# Side-chain preferences of an antibody Fv against a Gemella NifU-domain protein

The surface covered by the binder was largely helical and rich in lysines, with acidic and hydrophobic side chains among them. It belonged to the NIF system FeS cluster assembly NifU C-terminal domain-containing protein from Gemella. All structures and all gains or losses in binding were computed, and none was checked by experiment.

Target sequence: MNKEYYETVDKIKFELEKIRPKLIKDGGNIEFINFKNGILKIRFLGECAHCELSHITLKYAIEKTIVEKIPEVNKVIEVKMSVV

Starting antibody Fv: VH: EVQLLESGGGLVQPGGSLRLSCAASGFTFSSYSMSWVRQAPGKGLEWVSSILSSGGTTDYADSVKGRFTISRDNSKNTLYLQMNSLRAEDTAVYYCARYSRLPGDFDEYLDVWGQGTTVTVSS VL: QAVLTQPASLSASPGASASLTCTLRSGIDVGRYDIYWYQQKPGSPPQYLLRYYSDYSKQQGSGVPSRFSGSKDASANAGILLISGLQSEDEADYYCMINDGTKFVFGGGTKLTVL

Modelled complex:
């Protein structure tokens, strides 16, 4: 993997760490899954019963911030774990 | 017109208590997180406390933690700051401020400020 | 060591430009933070001016003239508020702010005098 990839992933993780405290206060959390071909995959964690935003709205808010700040990211996708 | 109006300031002795109020109008108060920011005479701005729109989550500056309590009553469009165990260094103008929160935006800054209410802690 | 350091005062002439700096503490990289700017005139509350992260991620406050702009000087680890075409009404105190995940942190403020 090249230097530019690691620098982009580092930027992504830093932006996610800025968001995390607000999610933790609402009983949720967020996890970096991977970044490939301009697509960032994340997972929302925890019981976010008191979140101010739905997962859909939250995903779009995160996507807007990430794409604005990290041009290498084209799209953000929420990944759910299989429970089967 | 969006407006915030603070009240409840005054002169109090060290160790005393005061409760500040901030009346909100011109917007859907229950949709916005809120803050208190203070400014000592001739000094800069200091963030004091914040509360999420639901009232369920709060945060405080280390200098006031354990002594001040932020709260809100969304049915009355009012933000509160209960200040206990007041000290001389708490002397300041206290501003009520609203978080900016736009749909699909994750930025957090203070876009509307009240006029302030003055708290003086003096023997 | 303060998180955000601003010079206490700055003077500039009407029609000139002023460059107000906001230097982050060593170990905090300005390139990774939104820098928010506020204006405060005597006897008035602060007013939001703008946010700058990069040329692709910035925001002008409602009604704030375009002669106010943000930038960063990475070599100085500083955010910058540029005010061009200075007018007498620009004489005010200016504060920078960052949101450090859970808390707002203000700089000490710069008093701008327009002579």
């Amino acid at each position: 993997m090249n230097k530019e990839y690691y620098e982009t992933v580092d930027k992504i993780k830093f932006e996610l760490e800025k968001i995390r405290p607000k999610l933790i206060k609402d009983g949720g959390n967020i996890e970096f899954i991977n970044f490939k071909n301009g697509i960032l995959k994340i997972r929302f964690l925890g019981e976010c019963a008191h979140c101010e935003l739905s997962h859909i709205t939250l995903k779009y808010a995160i996507e807007k911030t990430i794409v604005e700040k990290i041009p290498e990211v084209n799209k953000v996708i929420e990944v759910k774990m299989s429970v089967v | 017109e969006v407006q915030l109006l603070e009240s409840g300031g005054g002169l109090v002795q060290p160790g005393g208590s005061l409760r500040l109020s901030c009346a909100a109008s011109g917007f859907t108060f229950s949709s916005y997180s809120m803050s208190w920011v203070r400014q000592a005479p001739g000094k800069g701005l200091e963030w004091v406390s914040s509360i999420l729109s639901s009232g369920g989550t709060t945060d405080y500056a280390d200098s006031v933690k354990g002594r001040f309590t932020i709260s809100r009553d969304n049915s009355k469009n009012t933000l509160y700051l209960q200040m206990n165990s007041l000290r001389a260094e708490d002397t300041a103008v206290y501003y009520c401020a609203r978080y900016s929160r736009l749909p699909g935006d994750f930025d957090e800054y203070l876009d509307v400020w009240g006029q302030g209410t003055t708290v003086t802690v003096s023997s | 060591q303060a998180v955000l350091t601003q010079p206490a005062s700055l003077s500039a002439s009407p029609g000139a430009s002023a460059s107000l700096t906001c230097t982050l503490r060593s170990g905090i990289d300005v390139g990774r933070y939104d820098i928010y700017w506020y204006q405060q005139k005597p006897g008035s509350p602060p007013q939001y001016l703008l946010r700058y992260y990069s040329d692709y991620s910035k925001q002008q406050g409602s009604g704030v003239p375009s002669r106010f702009s943000g930038s960063k000087d990475a070599s100085a680890n500083a955010g910058i508020l540029l005010i061009s075409g200075l007018q007498s009404e620009d004489e005010a105190d200016y504060y920078c702010m960052i949101n450090d995940g859970t808390k707002f942190v203000f700089g000490g403020g710069t008093k701008l005098t327009v002579l």

The prefixes H: and L: mark the binder's heavy and light chains, each numbered sequentially, and unprefixed residues belong to the target. In the starting model, CDR-H3 lay against Ile19, Lys22, Leu58 and Ala61, while CDR-H2 reached Lys25 and Glu52. The light chain met Asp10, Phe14, Lys18, Pro21, Glu68 and Lys69.

## Round 1

H:Phe106→Trp enlarged a CDR-H3 ring that rested against Ile19, Lys22, Leu58 and Ala61. The substitution was predicted to be deleterious relative to the starting design. The variant could not be placed reliably, but the indole may have been too large for this mostly hydrophobic site.

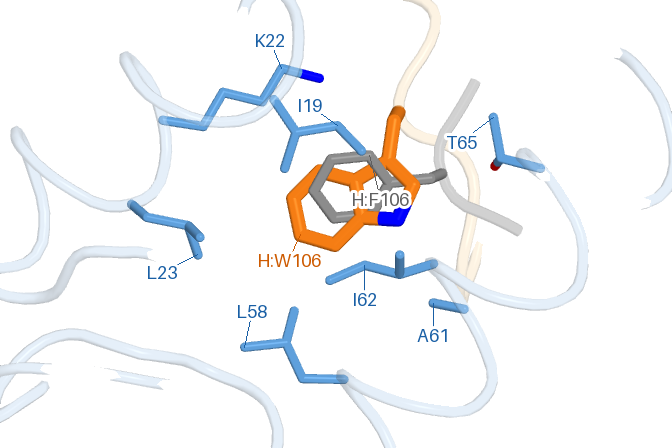
H:Phe106→Trp among Ile19, Lys22, Leu58 and Ala61, with the old side chain gray, the new one orange and target residues blue. In every panel, a dashed line is a polar contact in that particular model; some don't hold up in repeat predictions, and the text doesn't count them.

## Round 2

H:Leu52→Ile altered a CDR-H2 residue that grazed Asp26 and Glu52, while L:Asp34→Glu lengthened a CDR-L1 side chain salt-bridged to Lys69. The pair scored below the starting design. Although both changes were conservative, no dependable binding geometry emerged, and their effects could not be separated.

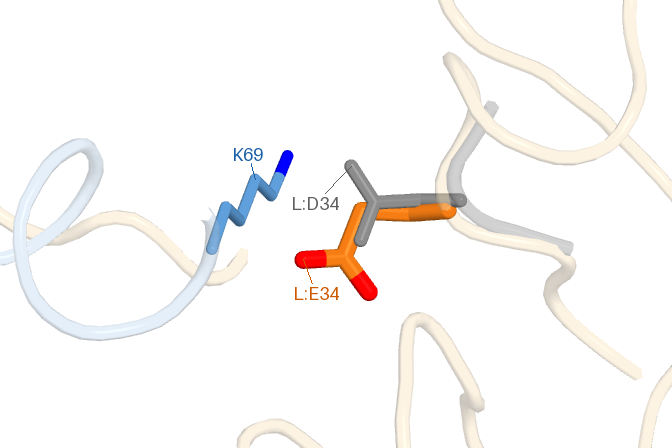
L:Asp34→Glu beside Lys69, with the variant overlaid on the earlier design's pose.

## Round 3

In CDR-H3, H:Glu108→Tyr replaced a glutamate that lay against Lys22 and paired with its charge. The variant scored below the start, which remained the running best. Its placement was uncertain, although losing a carboxylate beside a lysine offered a plausible explanation.

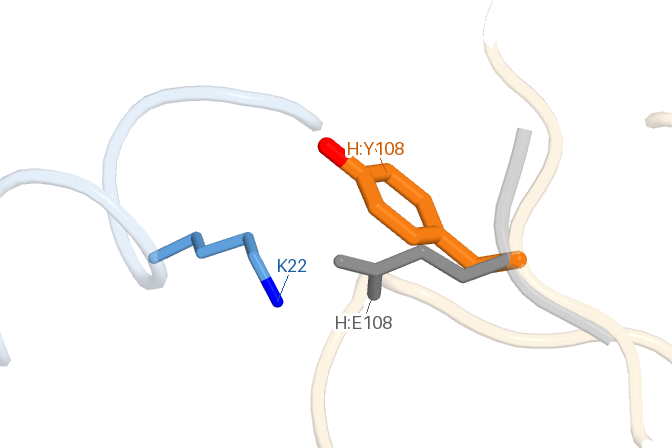
H:Glu108→Tyr near Lys22, superimposed on the earlier design's pose.

## Round 4

H:Leu52→Ser was combined with H:Gly104→Phe in CDR-H3. The leucine had only brushed Asp26 and Glu52, and the glycine Ala61 and Lys64. The pair was predicted to be strongly beneficial and became the running best.

H:Phe104 settled against Thr57 and Ala61, whereas H:Ser52 made no lasting contact. Hydrogen bonds from the H:Ser53 backbone to Glu52 and from H:Thr57 to the Lys25 backbone disappeared, as did the H:Asp59 salt bridge to Lys25. Covering helical surface with a ring may have outweighed these losses, but neither substitution was tested alone.

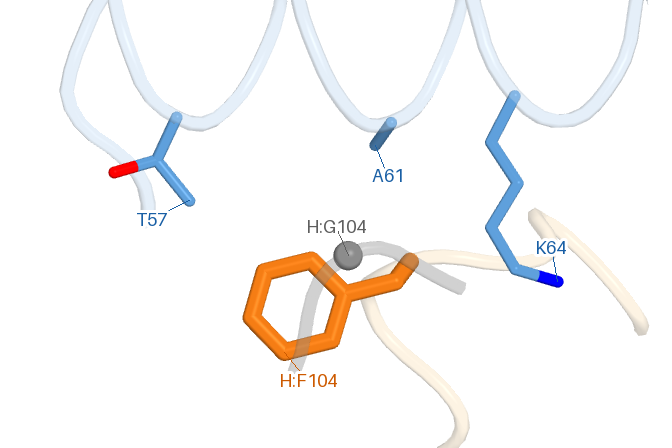
H:Gly104→Phe with Thr57, Ala61 and Lys64.

## Round 5

H:Ser52→Phe changed a residue without a steady partner, and H:Phe106→Tyr added a hydroxyl to the ring surrounded by Ile19, Lys22, Leu58, Ala61 and Ile62. Together they scored far below the running best. No trustworthy pose resulted, leaving a buried hydroxyl or crowding at CDR-H2 as conjectures.

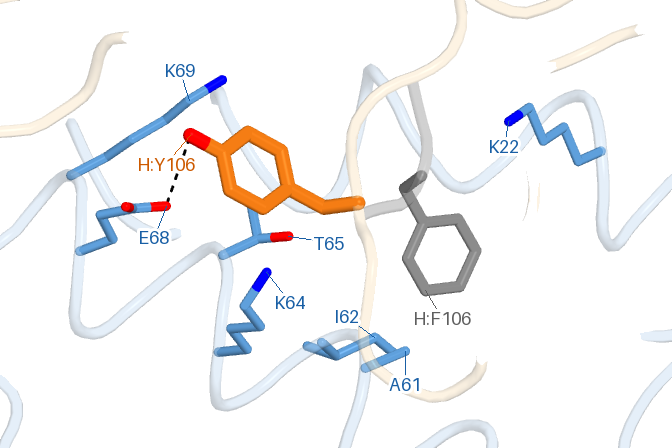
H:Phe106→Tyr with nearby residues including Lys22, Ala61, Ile62 and Thr65.

## Round 6

L:Ser57→Leu replaced a CDR-L2 serine that touched Glu68 and hydrogen-bonded to it. The predicted effect was strongly deleterious. The complex could not be modelled with confidence, but leucine has no hydroxyl to offer a carboxylate and probably suited this polar spot poorly.

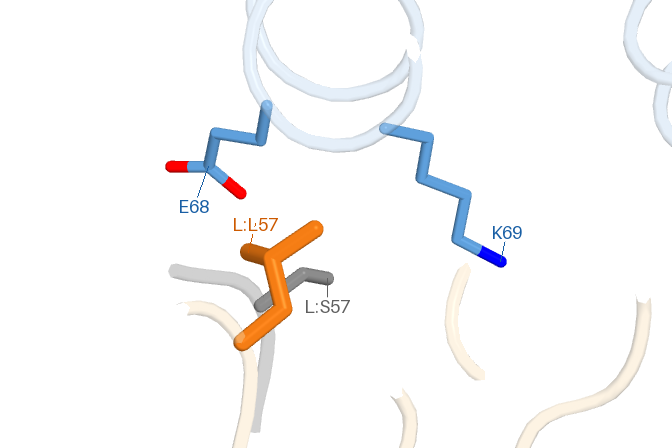
L:Ser57→Leu beside Glu68 and Lys69.

## Round 7

H:Asp105→Gly removed a CDR-H3 side chain in marginal contact with Lys64. This variant scored below the running best. The glycine only skimmed Lys22 and Thr65, and neighbouring H:Phe104 lost its contact with Thr57, suggesting that a more flexible loop held the ring less well.

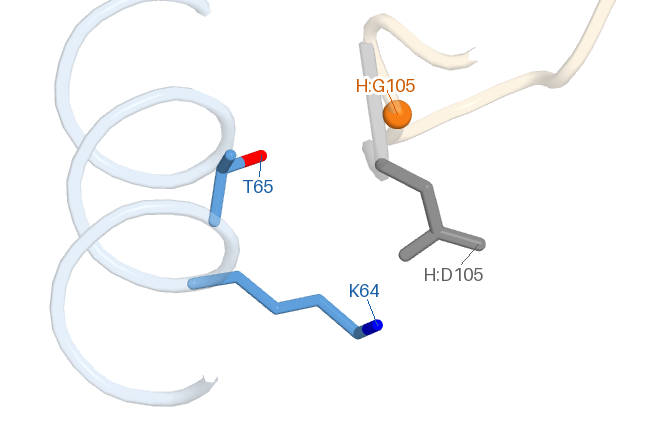
H:Asp105→Gly near Lys64 and Thr65.

## Round 8

H:Arg101→Tyr replaced a CDR-H3 arginine salt-bridged to Glu52, while L:Ser57→Thr added a methyl group to the serine bonded to Glu68. The combination was predicted to be strongly deleterious.

H:Tyr101 found no stable partner, and L:Thr57 hydrogen-bonded to the Glu68 backbone and leaned on Lys69. New salt bridges joined H:Asp107 to Lys69 and H:Glu108 to Lys22, but apparently did not offset the lost arginine, the altered Glu68 contact, or both.

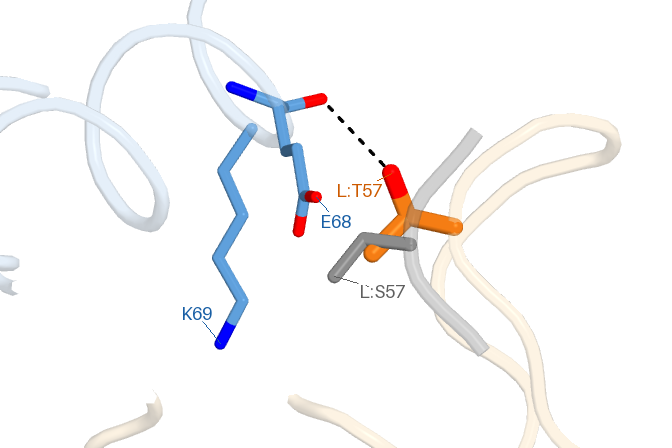
L:Ser57→Thr with Glu68 and Lys69.

## Round 9

In CDR-L1, L:Tyr33→Thr shortened a residue that rested on Phe14. The variant scored above the running best and took its place. The threonine made no persistent contact, but adjacent L:Asp34 gained a salt bridge to Lys18. Removing the ring may have let these charges approach each other.

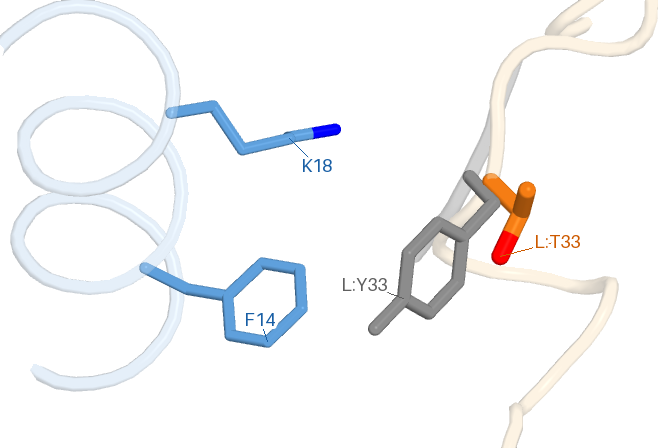
L:Tyr33→Thr near Phe14 and Lys18.

## Round 10

H:Ser31→Lys changed a CDR-H1 residue that grazed Glu52. It came with L:Arg32→Val in CDR-L1, where arginine bridged to Asp10, lay against Phe14 and hydrogen-bonded through its backbone to Lys18. The pair scored far below the running best.

H:Lys31 still scarcely reached Glu52. Valine kept the Phe14 and backbone contacts but not the Asp10 salt bridge, and L:Asp34 lost its bridge to Lys18. These missing charge pairs were a likely cost.

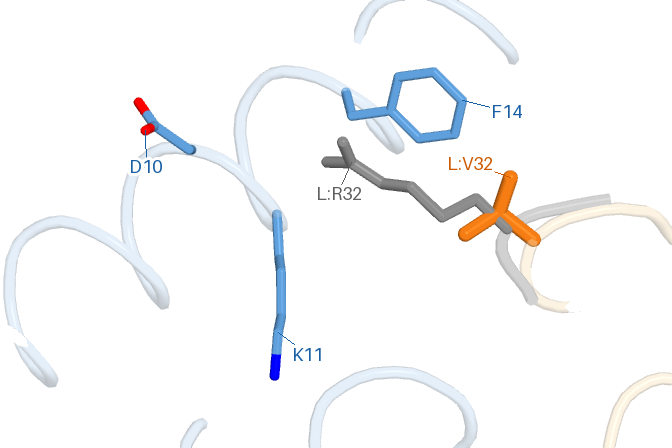
L:Arg32→Val with Asp10, Lys11 and Phe14.

## Round 11

H:Glu108→Tyr recurred in a background where the glutamate lay against Lys22 and formed its salt bridge with Lys25. Here it was predicted to be strongly deleterious. Tyrosine preserved the Lys22 packing but not the bridge, which suggested, in line with round 3, that the negative charge mattered.

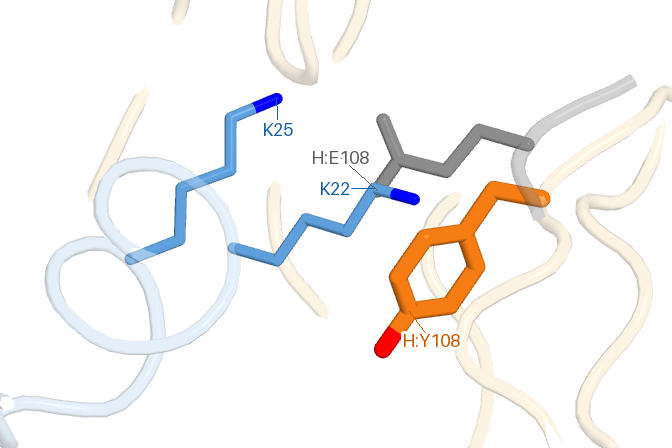
H:Glu108→Tyr beside Lys22 and Lys25.

## Round 12

H:Arg101→His replaced the arginine that touched and ion-paired with Glu52, and L:Tyr53→Trp enlarged a CDR-L2 ring resting on Lys69. The result scored far below the running best.

Tryptophan stayed against Lys69, but histidine had no steady contact, and the L:Asp34 bridge to Lys18 vanished. As in round 8, losing the Glu52 pairing may have contributed, although the accompanying substitution prevented a firm assignment.

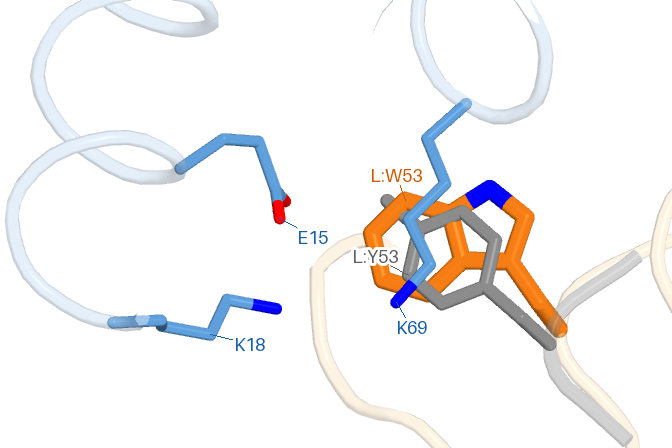
L:Tyr53→Trp among Glu15, Lys18 and Lys69.

## Round 13

H:Ser31→Met and H:Ser52→Glu replaced serines in glancing contact with Glu52 and Lys25, respectively. Their joint effect was predicted to be deleterious. Neither new side chain engaged the target consistently. L:Asp34 again lost Lys18, which perhaps outweighed relief of a close approach between the positive charges of L:Arg51 and Lys69. The contacts did not explain how these effects reached the light chain.

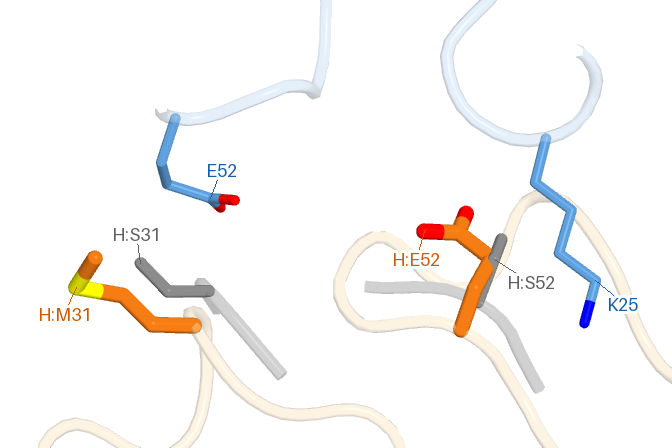
H:Ser52→Glu and H:Ser31→Met with Lys25 and Glu52.

## Round 14

L:Ser57→Trp put an indole in place of the serine hydrogen-bonded to Glu68. It scored far below the running best. No reliable arrangement was obtained, but the result, like those with leucine and threonine, was consistent with a preference for a very small polar residue.

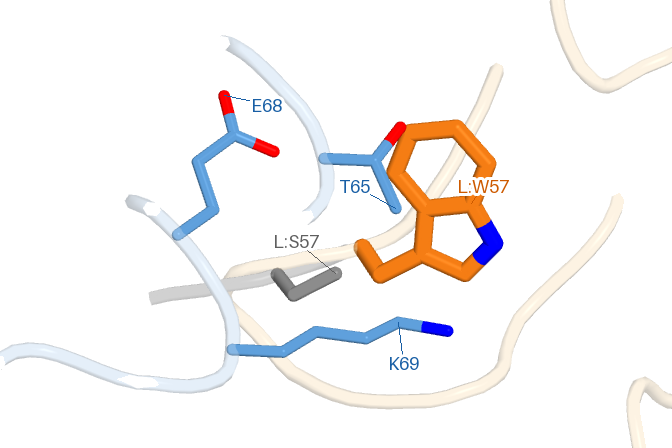
L:Ser57→Trp near Thr65, Glu68 and Lys69.

## Round 15

L:Tyr53→Gln exchanged the ring lying on Lys69 for a flexible amide. The substitution was predicted to be strongly deleterious. The binding mode was unresolved, though glutamine presumably could not replace the flat surface that an aromatic ring offers a lysine side chain.

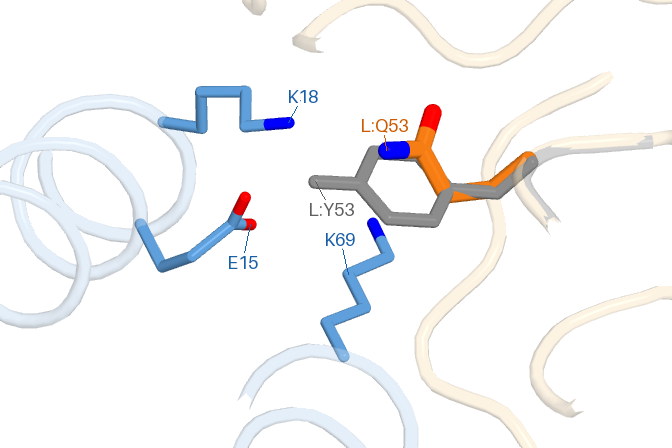
L:Tyr53→Gln with Glu15, Lys18 and Lys69, overlaid on the earlier design's pose.

## Round 16

L:Tyr53→Phe removed the hydroxyl from the same ring against Lys69. The change was predicted to be neutral, and the running best kept its tyrosine. Phenylalanine maintained the contact, implying that the ring mattered more than its hydroxyl.

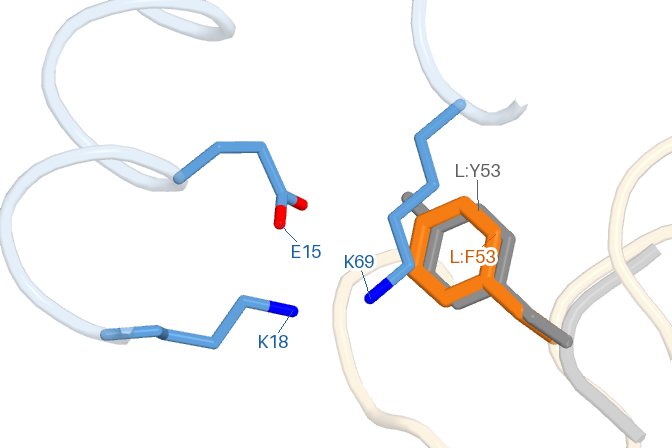
L:Tyr53→Phe among Glu15, Lys18 and Lys69.

## Round 17

L:Arg32→Trp replaced the arginine that engaged Asp10, Phe14 and Lys18. The variant scored below the running best. Tryptophan lay against Lys11 and Phe14 and kept the backbone hydrogen bond to Lys18, but the added packing apparently did not repay the lost Asp10 salt bridge.

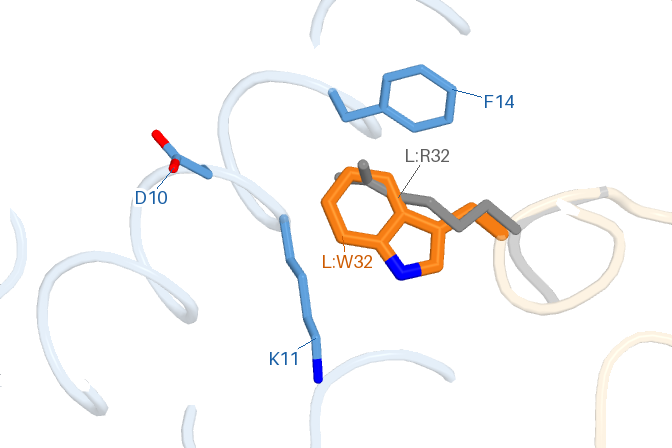
L:Arg32→Trp beside Asp10, Lys11 and Phe14.

## Round 18

In CDR-L3, L:Asn99→Glu altered a residue with no regular target contact. It was predicted to be beneficial and entered the running best. The glutamate formed a salt bridge with Lys22, and H:Ser33 gained a hydrogen bond to Lys25. With H:Glu108 paired to Lys25, the new carboxylate probably supplied a useful countercharge for Lys22.

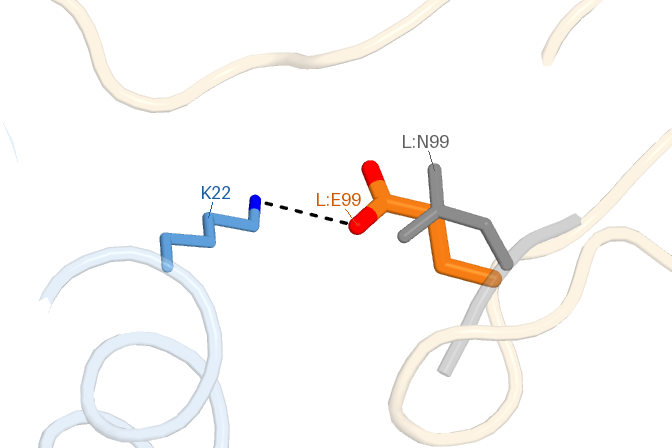
L:Asn99→Glu with Lys22.

## The best design and the target's preferences

The overall best design carried H:Leu52→Ser, H:Gly104→Phe, L:Tyr33→Thr and L:Asn99→Glu. It scored far above the start in predicted binding, and its interface was modelled with confidence.

Final sequence: VH: EVQLLESGGGLVQPGGSLRLSCAASGFTFSSYSMSWVRQAPGKGLEWVSSISSSGGTTDYADSVKGRFTISRDNSKNTLYLQMNSLRAEDTAVYYCARYSRLPFDFDEYLDVWGQGTTVTVSS VL: QAVLTQPASLSASPGASASLTCTLRSGIDVGRTDIYWYQQKPGSPPQYLLRYYSDYSKQQGSGVPSRFSGSKDASANAGILLISGLQSEDEADYYCMIEDGTKFVFGGGTKLTVL

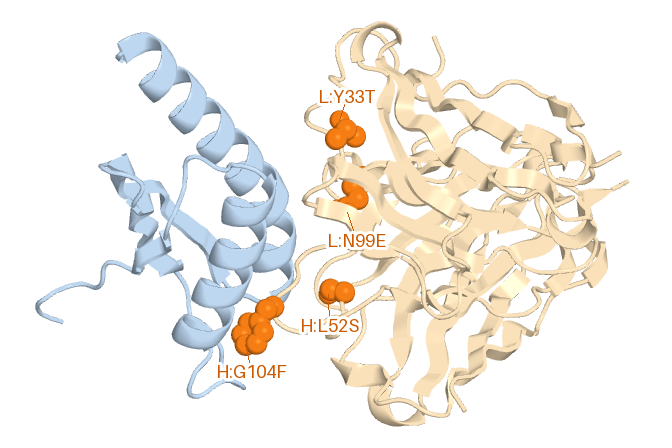
The whole final complex, with the target pale blue, the binder pale orange and side chains that differ from the start as orange spheres.

The predictions favored an aromatic centre in CDR-H3. H:Phe106 sat among Ile19, Lys22, Leu23, Leu58, Ala61 and Ile62, while H:Phe104, introduced together with H:Ser52, covered Thr57 and Tyr60 in the final model.

Around this centre they favored complementary charges: acidic residues at L:99 for Lys22, H:108 for Lys25 and L:34 for Lys69, and arginine at L:32 for Asp10. Small polar residues completed the site, with H:Ser33, H:Ser52 and H:Thr57 at Lys25 and L:Ser57 at Glu68. Either tyrosine or phenylalanine served at L:53 against Lys69, and threonine was preferred to tyrosine at L:33.

The predictions argued against enlarging H:Phe106 or L:Ser57, removing the ring at L:53, placing glycine at H:105, and trading salt bridges for aromatic packing. They also disfavored replacing H:Arg101, although that evidence came only from paired substitutions.